Client: My target is a bacterial tyrosine specific protein phosphatase domain-containing protein: MRQPKWVKKGLLARSNRPGYPDRDVSLETVDEWIDRVKEMGIKSIICLLTDEQLEYYAGVPGGLIERYRQRGLTVKHIPITDPAHDPQGWRELEESLDLIYRAFECLPKPVLVHCSAGIDRTGEAIRYIMERSGVKPPRNTKGR

My starting binder is this nanobody: EVQLVESGGGLVQAGGSLRLSCVASGITIRNSFMAWYRQPPGNERDWVATIDDTSTFYADSVKGRFTVSRDNAKNTLYLQMNSLEPEDTATYYCWDLDNSIWGQGTLVTVSS

A model of the two together, with the target as the first chain:
Amino acid sequence: MRQPKWVKKGLLARSNRPGYPDRDVSLETVDEWIDRVKEMGIKSIICLLTDEQLEYYAGVPGGLIERYRQRGLTVKHIPITDPAHDPQGWRELEESLDLIYRAFECLPKPVLVHCSAGIDRTGEAIRYIMERSGVKPPRNTKGR
Amino acid sequence: EVQLVESGGGLVQAGGSLRLSCVASGITIRNSFMAWYRQPPGNERDWVATIDDTSTFYADSVKGRFTVSRDNAKNTLYLQMNSLEPEDTATYYCWDLDNSIWGQGTLVTVSS
């Protein structure tokens, strides 16, 4: 289960994308997900989806990123190739970790990070943020 | 072509004030997500303040003393720094989050 959850309460959260694993996601599904993250008090999203993966939200007027903004969330989109689809994604992720951390630093807290499944890209981003901010990494990371 | 250039740094006595400027060229900063960072001697860059479209956010260490603002007509970001202390000594950088561009920095030295 990769639904929105705290990594560090009040500061950093993680999730899979709205409507995962569906590839034709409705506005109602996106809005329900947004309601959940806003109920948590999340102010900002770091979205790691590729432009291709954003096409799963063609049924959302204006697209996913614009819908986040319309709903009052601050969002930084940092597209990273999905390592599950292309191993080059691991190199892109490593090269992007400092940018992801800087986005976390300057975005309104709490910040939620998500990719598609909420595992590979999100897991490494969370680990890096925790290391750089001086918070101890989770000891049990089998789900990443 | 795209540049951010900070200015306004210098030597100031503790308790004093400075206003830093960051002039953008090659891009417009209207509605851009902009931030100030600072790098104390021998340390990493630390976040100081953020301005987005309508809101400002501050690190706890500067809240109440520093104010970020922008003048869209001059394409310029400002940091007003009041009640300066020696711990505020650093090179100050502006950063455009949306374009991932840093300025070159301006040095602020606060003497006791």

Where do they meet?

Consultant: The target's site includes helix residues L99, R102, A103, E105 and C106, strand residues T74 to K76, and loop residues L107 and P108. The nanobody sets W95 and L97 of CDR3 and framework residues Y37 and W47 against the helix, while F33 of CDR1 and F57 of CDR2 cover the loop. Numbering is sequential along each chain, not by an antibody scheme. Every structure and binding outcome here is computed rather than measured.

Client: What does L97P do in the binder's CDR3?

Consultant: Predicted affinity falls. L97 rests against target K76, A103 and C106 and forms a backbone hydrogen bond to K76, whereas the proline variant cannot be placed reliably. Proline restricts the backbone and has less reach, and either could matter.

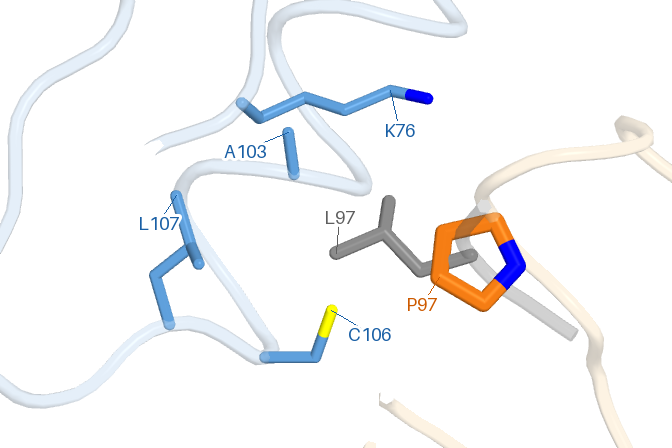
L97P overlaid on the earlier pose, with the old side chain gray, the new one orange, and target K76, A103, C106 and L107 blue. Dashes in these pictures mark polar contacts in a single prediction; some don't hold up in repeat predictions, and the text doesn't count them.

Client: And a charge there, L97D?

Consultant: It is predicted to be damaging. No dependable binding geometry emerges. Aspartate is costly to strip of water, so it probably suits the nonpolar patch at target A103 and C106 poorly, even with K76 nearby.

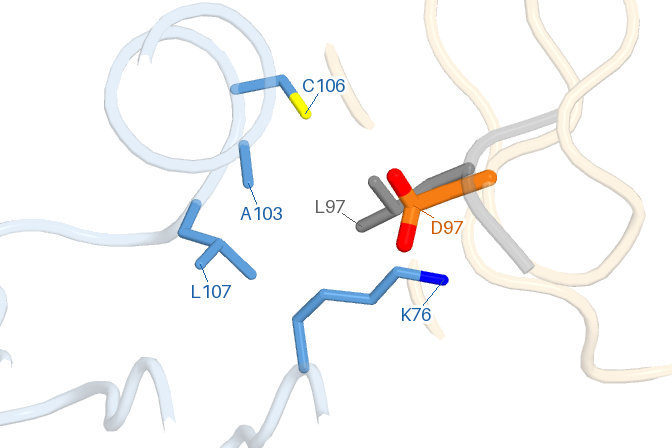
L97D overlaid on the earlier pose, beside target K76, A103, C106 and L107.

Client: What about A35L in CDR1?

Consultant: This variant is inferior by the score. A35 only grazes target C106, and with leucine the binder's placement becomes uncertain. There may be too little room for a larger side chain.

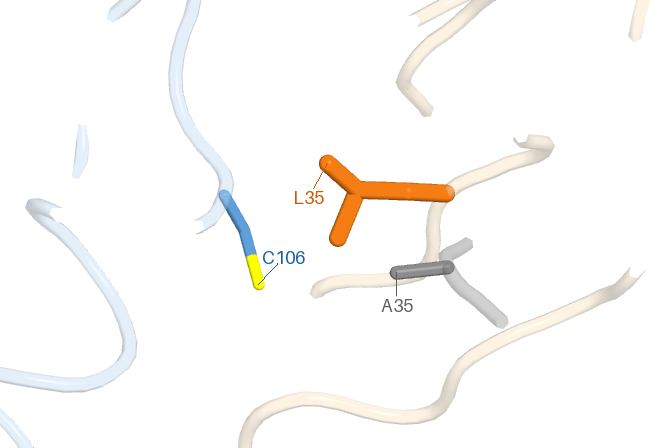
A35L beside target C106.

Client: How does F33S fare?

Consultant: Predicted affinity decreases, so the starting design remains the running best. The ring of F33 lies against target T74, L107 and P108, while the serine variant has no convincing pose. A small polar group presumably cannot replace that packing.

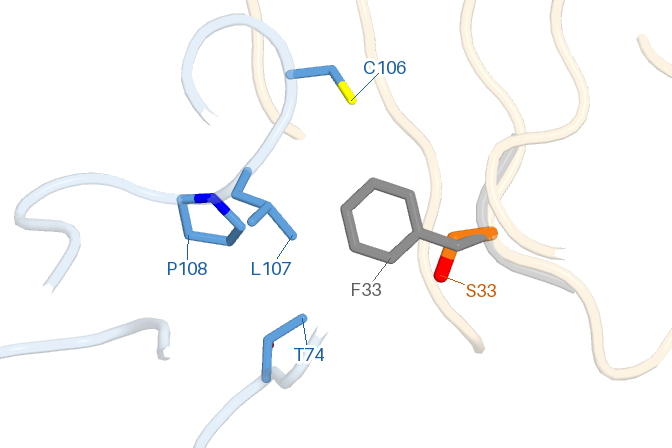
F33S overlaid on the earlier pose, near target T74, C106, L107 and P108.

Client: Suppose F33L comes together with S100N in CDR3?

Consultant: Predicted affinity rises, and both substitutions enter the running best. L33 keeps the contact with target L107 but gives up T74 and P108. N100 brushes target L99, where serine brushes both K76 and L99, and binder Y37 stops packing against target R102. These contacts do not explain the gain, and neither substitution can take the credit alone.

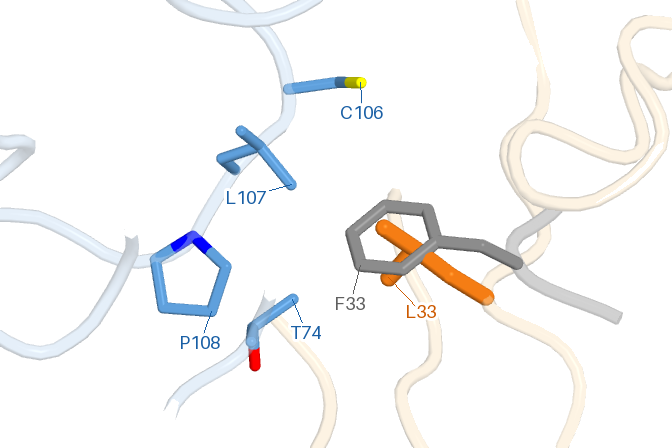
F33L near target T74, C106, L107 and P108.

Client: What happens with W95M in CDR3?

Consultant: It is predicted to be advantageous and is carried forward. Tryptophan presses on target L99 and R102, whereas methionine only skims L99, but binder L97 now reaches target R102. A slimmer, flexible side chain may let its neighbour settle against the helix.

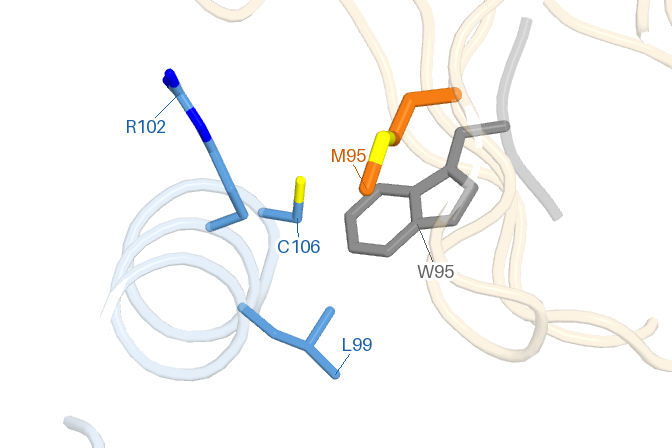
W95M beside target L99, R102 and C106.

Client: And N100F?

Consultant: Predicted affinity falls sharply. In the running best, N100 sits against target L99, but the phenylalanine variant yields no trustworthy complex. Although leucine is a plausible partner for an aromatic ring, the ring may be too bulky here.

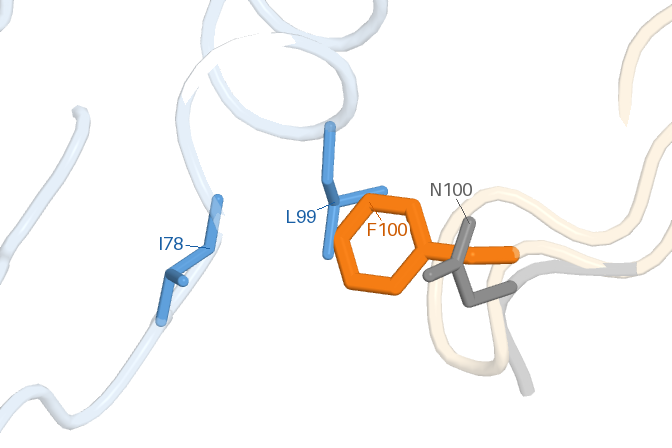
N100F overlaid on the earlier pose, near target I78 and L99.

Client: What does A35G do?

Consultant: It is predicted to be severely damaging. Alanine's light touch on target C106 gives way to an unresolved binding mode. So slight a contact hardly explains the loss. Perhaps the methyl group supports the nanobody's own structure, which glycine would loosen.

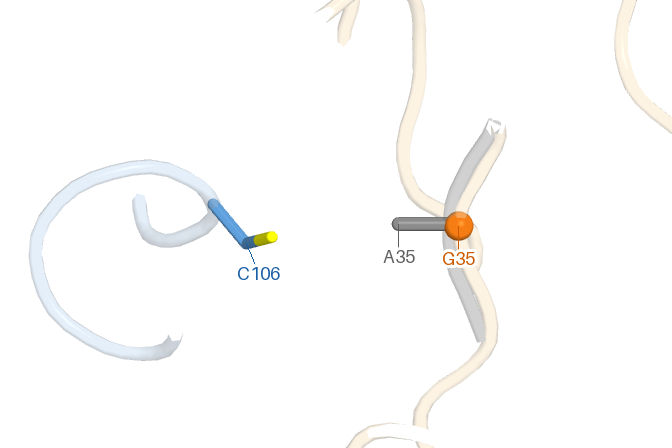
A35G overlaid on the earlier pose, beside target C106.

Client: How about L97Q?

Consultant: The variant is far inferior by the score. Leucine nestles among target R102, A103 and C106, and with glutamine the binder finds no clear position. Since glutamine is uncharged and roughly similar in size, this suggests a need for nonpolar surface, consistent with L97D.

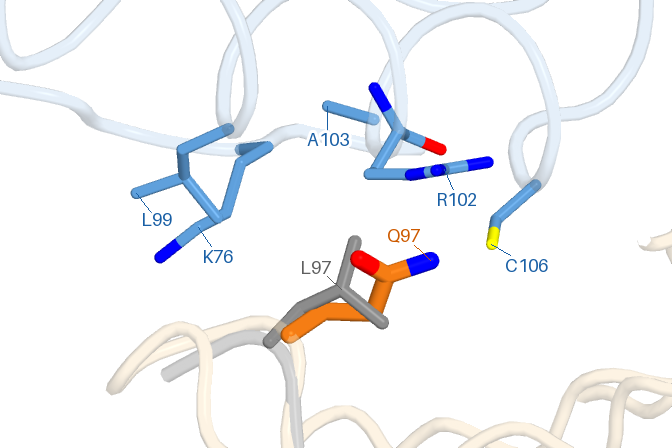
L97Q overlaid on the earlier pose, among target K76, L99, R102, A103 and C106.

Client: What follows from L33G?

Consultant: Predicted affinity decreases steeply. L33 contacts target K76 and L107, while glycine has no side chain to offer and leaves the pose in doubt. As with serine, the likely problem is lost hydrophobic bulk.

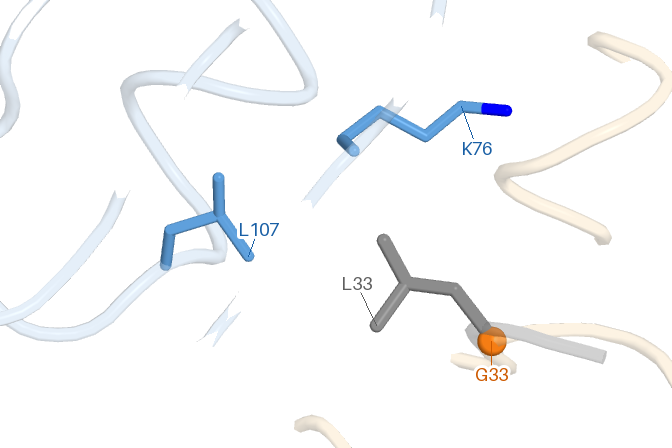
L33G overlaid on the earlier pose, near target K76 and L107.

Client: And F57A in CDR2?

Consultant: There is a large fall in predicted affinity. F57 leans on target P108, and the alanine variant has no reliable placement. Aromatic rings stack well against proline, which a methyl group probably cannot match.

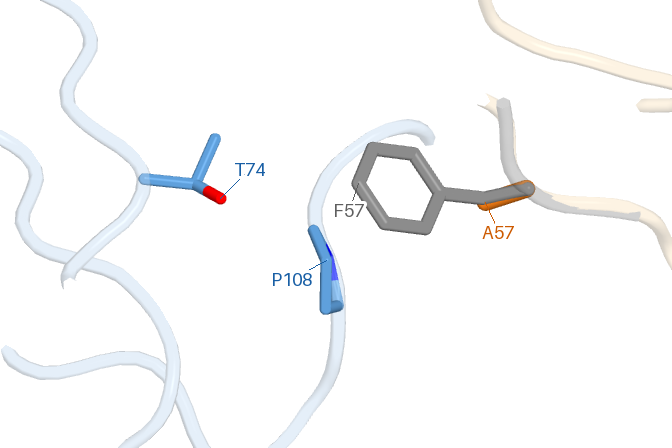
F57A overlaid on the earlier pose, near target T74 and P108.

Client: What about two CDR2 substitutions, D52I and F57T?

Consultant: The pair is predicted to be highly damaging. Beforehand, D52 just reaches target T74 and F57 covers P108, but afterwards no credible arrangement appears. Losing the ring could be enough, given F57A, though the effect of isoleucine cannot be separated out.

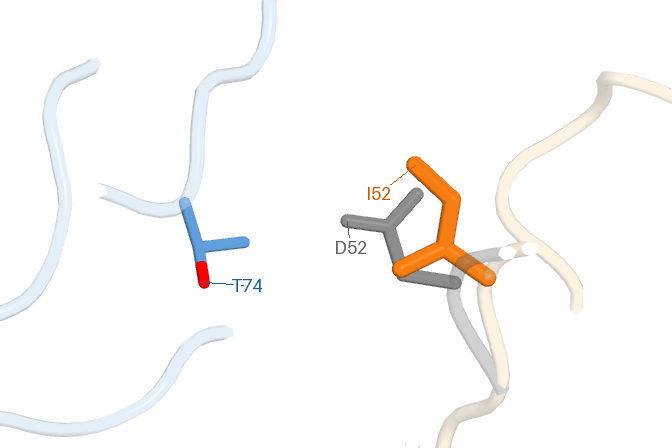
D52I overlaid on the earlier pose, beside target T74.

Client: And D52Q alone?

Consultant: Predicted affinity increases, making this the running best. Where aspartate grazes target T74, glutamine hydrogen bonds to the backbone of V75. Its extra length and its amide, which can donate a hydrogen bond, plausibly suit this strand. Binder Y37 also gains a hydrogen bond to the backbone of target R102, while losing its packing against C106.

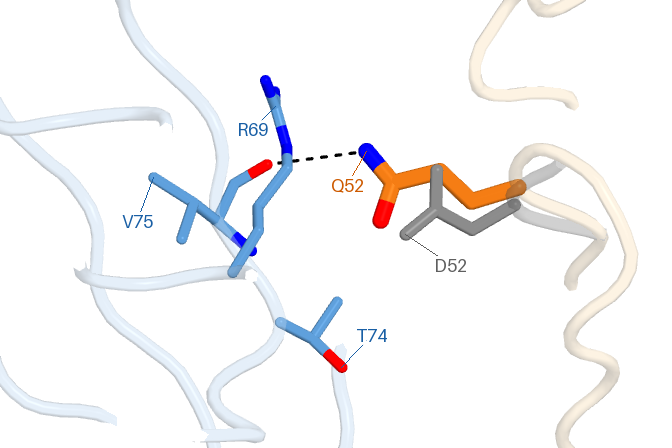
D52Q near target R69, T74 and V75.

Client: What does the reversal L33F do?

Consultant: It is superior by the score and is kept. Phenylalanine retains leucine's contacts with target K76 and L107 and adds C106, which binder Y37 also regains. The broader ring seems to fill this space better. That hints that S100N drives the earlier paired gain, although the surrounding residues now differ.

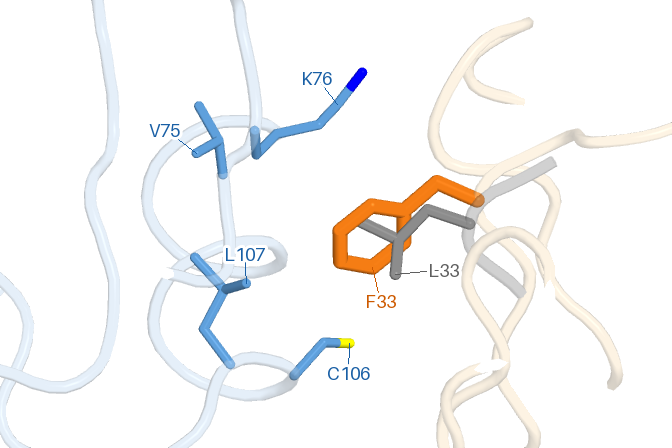
L33F among target V75, K76, C106 and L107.

Client: How does D98P in the binder's CDR3 fare?

Consultant: Predicted affinity falls a long way. Binder D98 forms a salt bridge with target K76, and the proline variant has no well-defined pose. Proline both removes the charge and constrains the loop, so either could be responsible.

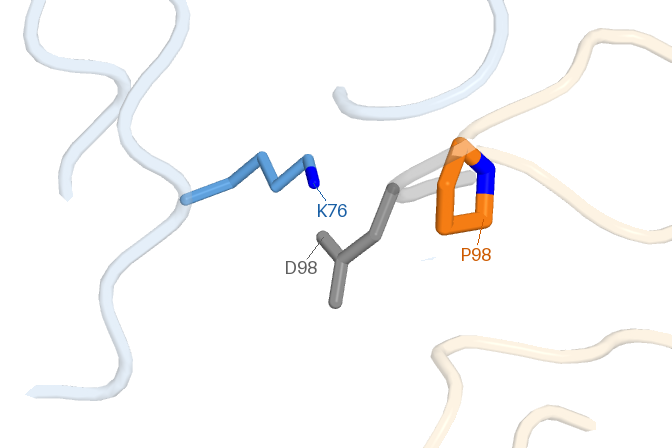
D98P beside target K76.

Client: What about L97I with N100L?

Consultant: Together they are inferior by the score. I97 keeps target R102 and C106 but loses leucine's contacts with L99 and A103. L100 touches target D98 and R102 as well as asparagine's partner, L99. Elsewhere, binder Y37 loses its hydrogen bond and packing with target R102, and binder W47 parts from target E105. These losses may outweigh the new contacts, but neither substitution can be blamed alone.

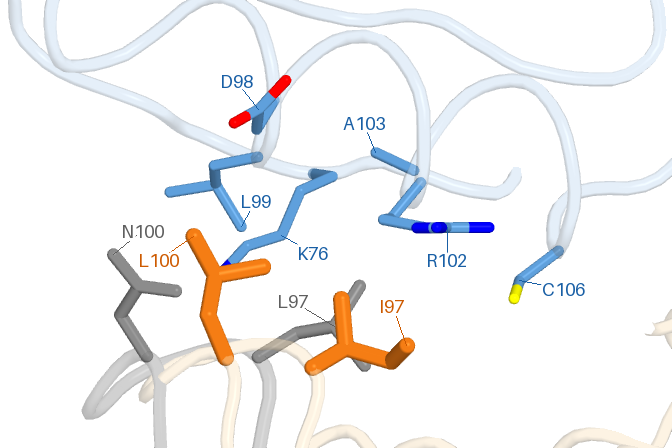
L97I and N100L near target K76, D98, L99, R102, A103 and C106.

Client: And A35I?

Consultant: Predicted affinity decreases greatly. Isoleucine packs against target C106, which alanine only brushes. However, binder F33 trades target C106 for T74, and binder Y37 and Q52 lose their hydrogen bonds to the backbones of target R102 and V75. The added bulk appears to disturb its neighbours, in keeping with A35L.

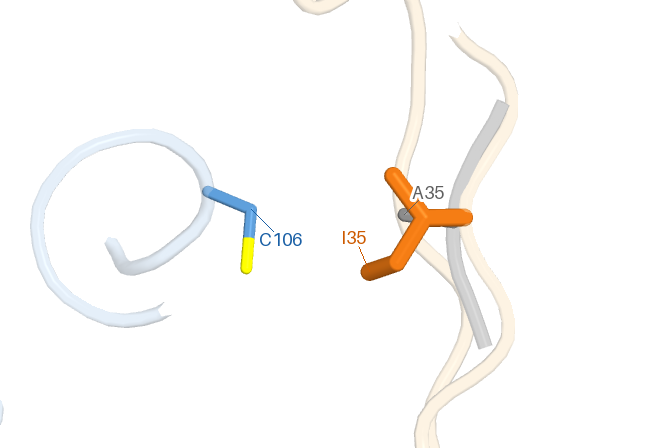
A35I beside target C106.

Client: Which design is best overall?

Consultant: The one carrying D52Q, W95M and S100N, with F33 restored. It is far superior to the start by the score, and its interface is predicted with confidence. Its sequence is: EVQLVESGGGLVQAGGSLRLSCVASGITIRNSFMAWYRQPPGNERDWVATIQDTSTFYADSVKGRFTVSRDNAKNTLYLQMNSLEPEDTATYYCMDLDNNIWGQGTLVTVSS

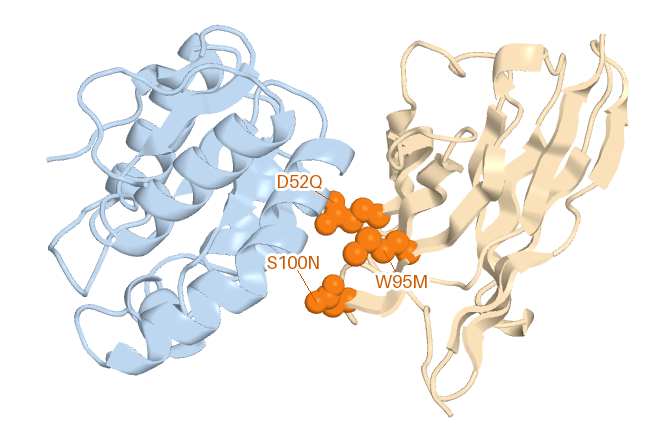
The whole final complex, with the target pale blue, the binder pale orange, and side chains that differ from the start as orange spheres.

Client: What does this target want from a binder?

Consultant: The predictions favor nonpolar packing across the helix and adjoining loop. That means leucine at binder position 97 against target L99, R102, A103 and C106, phenylalanine at 33 against target K76, C106 and L107, and phenylalanine at 57 over target T74 and P108. Methionine is preferred to tryptophan at binder position 95, beside target R102.

Around that core, they favor polar partners: binder Q52 for the backbone of target V75, binder D98 for target K76 and, less certainly, binder N100 beside target L99. In the final model, binder Y37 also hydrogen bonds to target R102 and E105, binder T50 bonds to the backbone of target C106, and binder W47 and W102 lie against the helix, though no variant tests those four.

The predictions argue against polar residues or proline at binder position 97, proline at 98, small side chains at 33 or 57, and phenylalanine at 100. At 35 they favor alanine over both glycine and the larger side chains tried, so even a residue that scarcely meets the target can be worth keeping.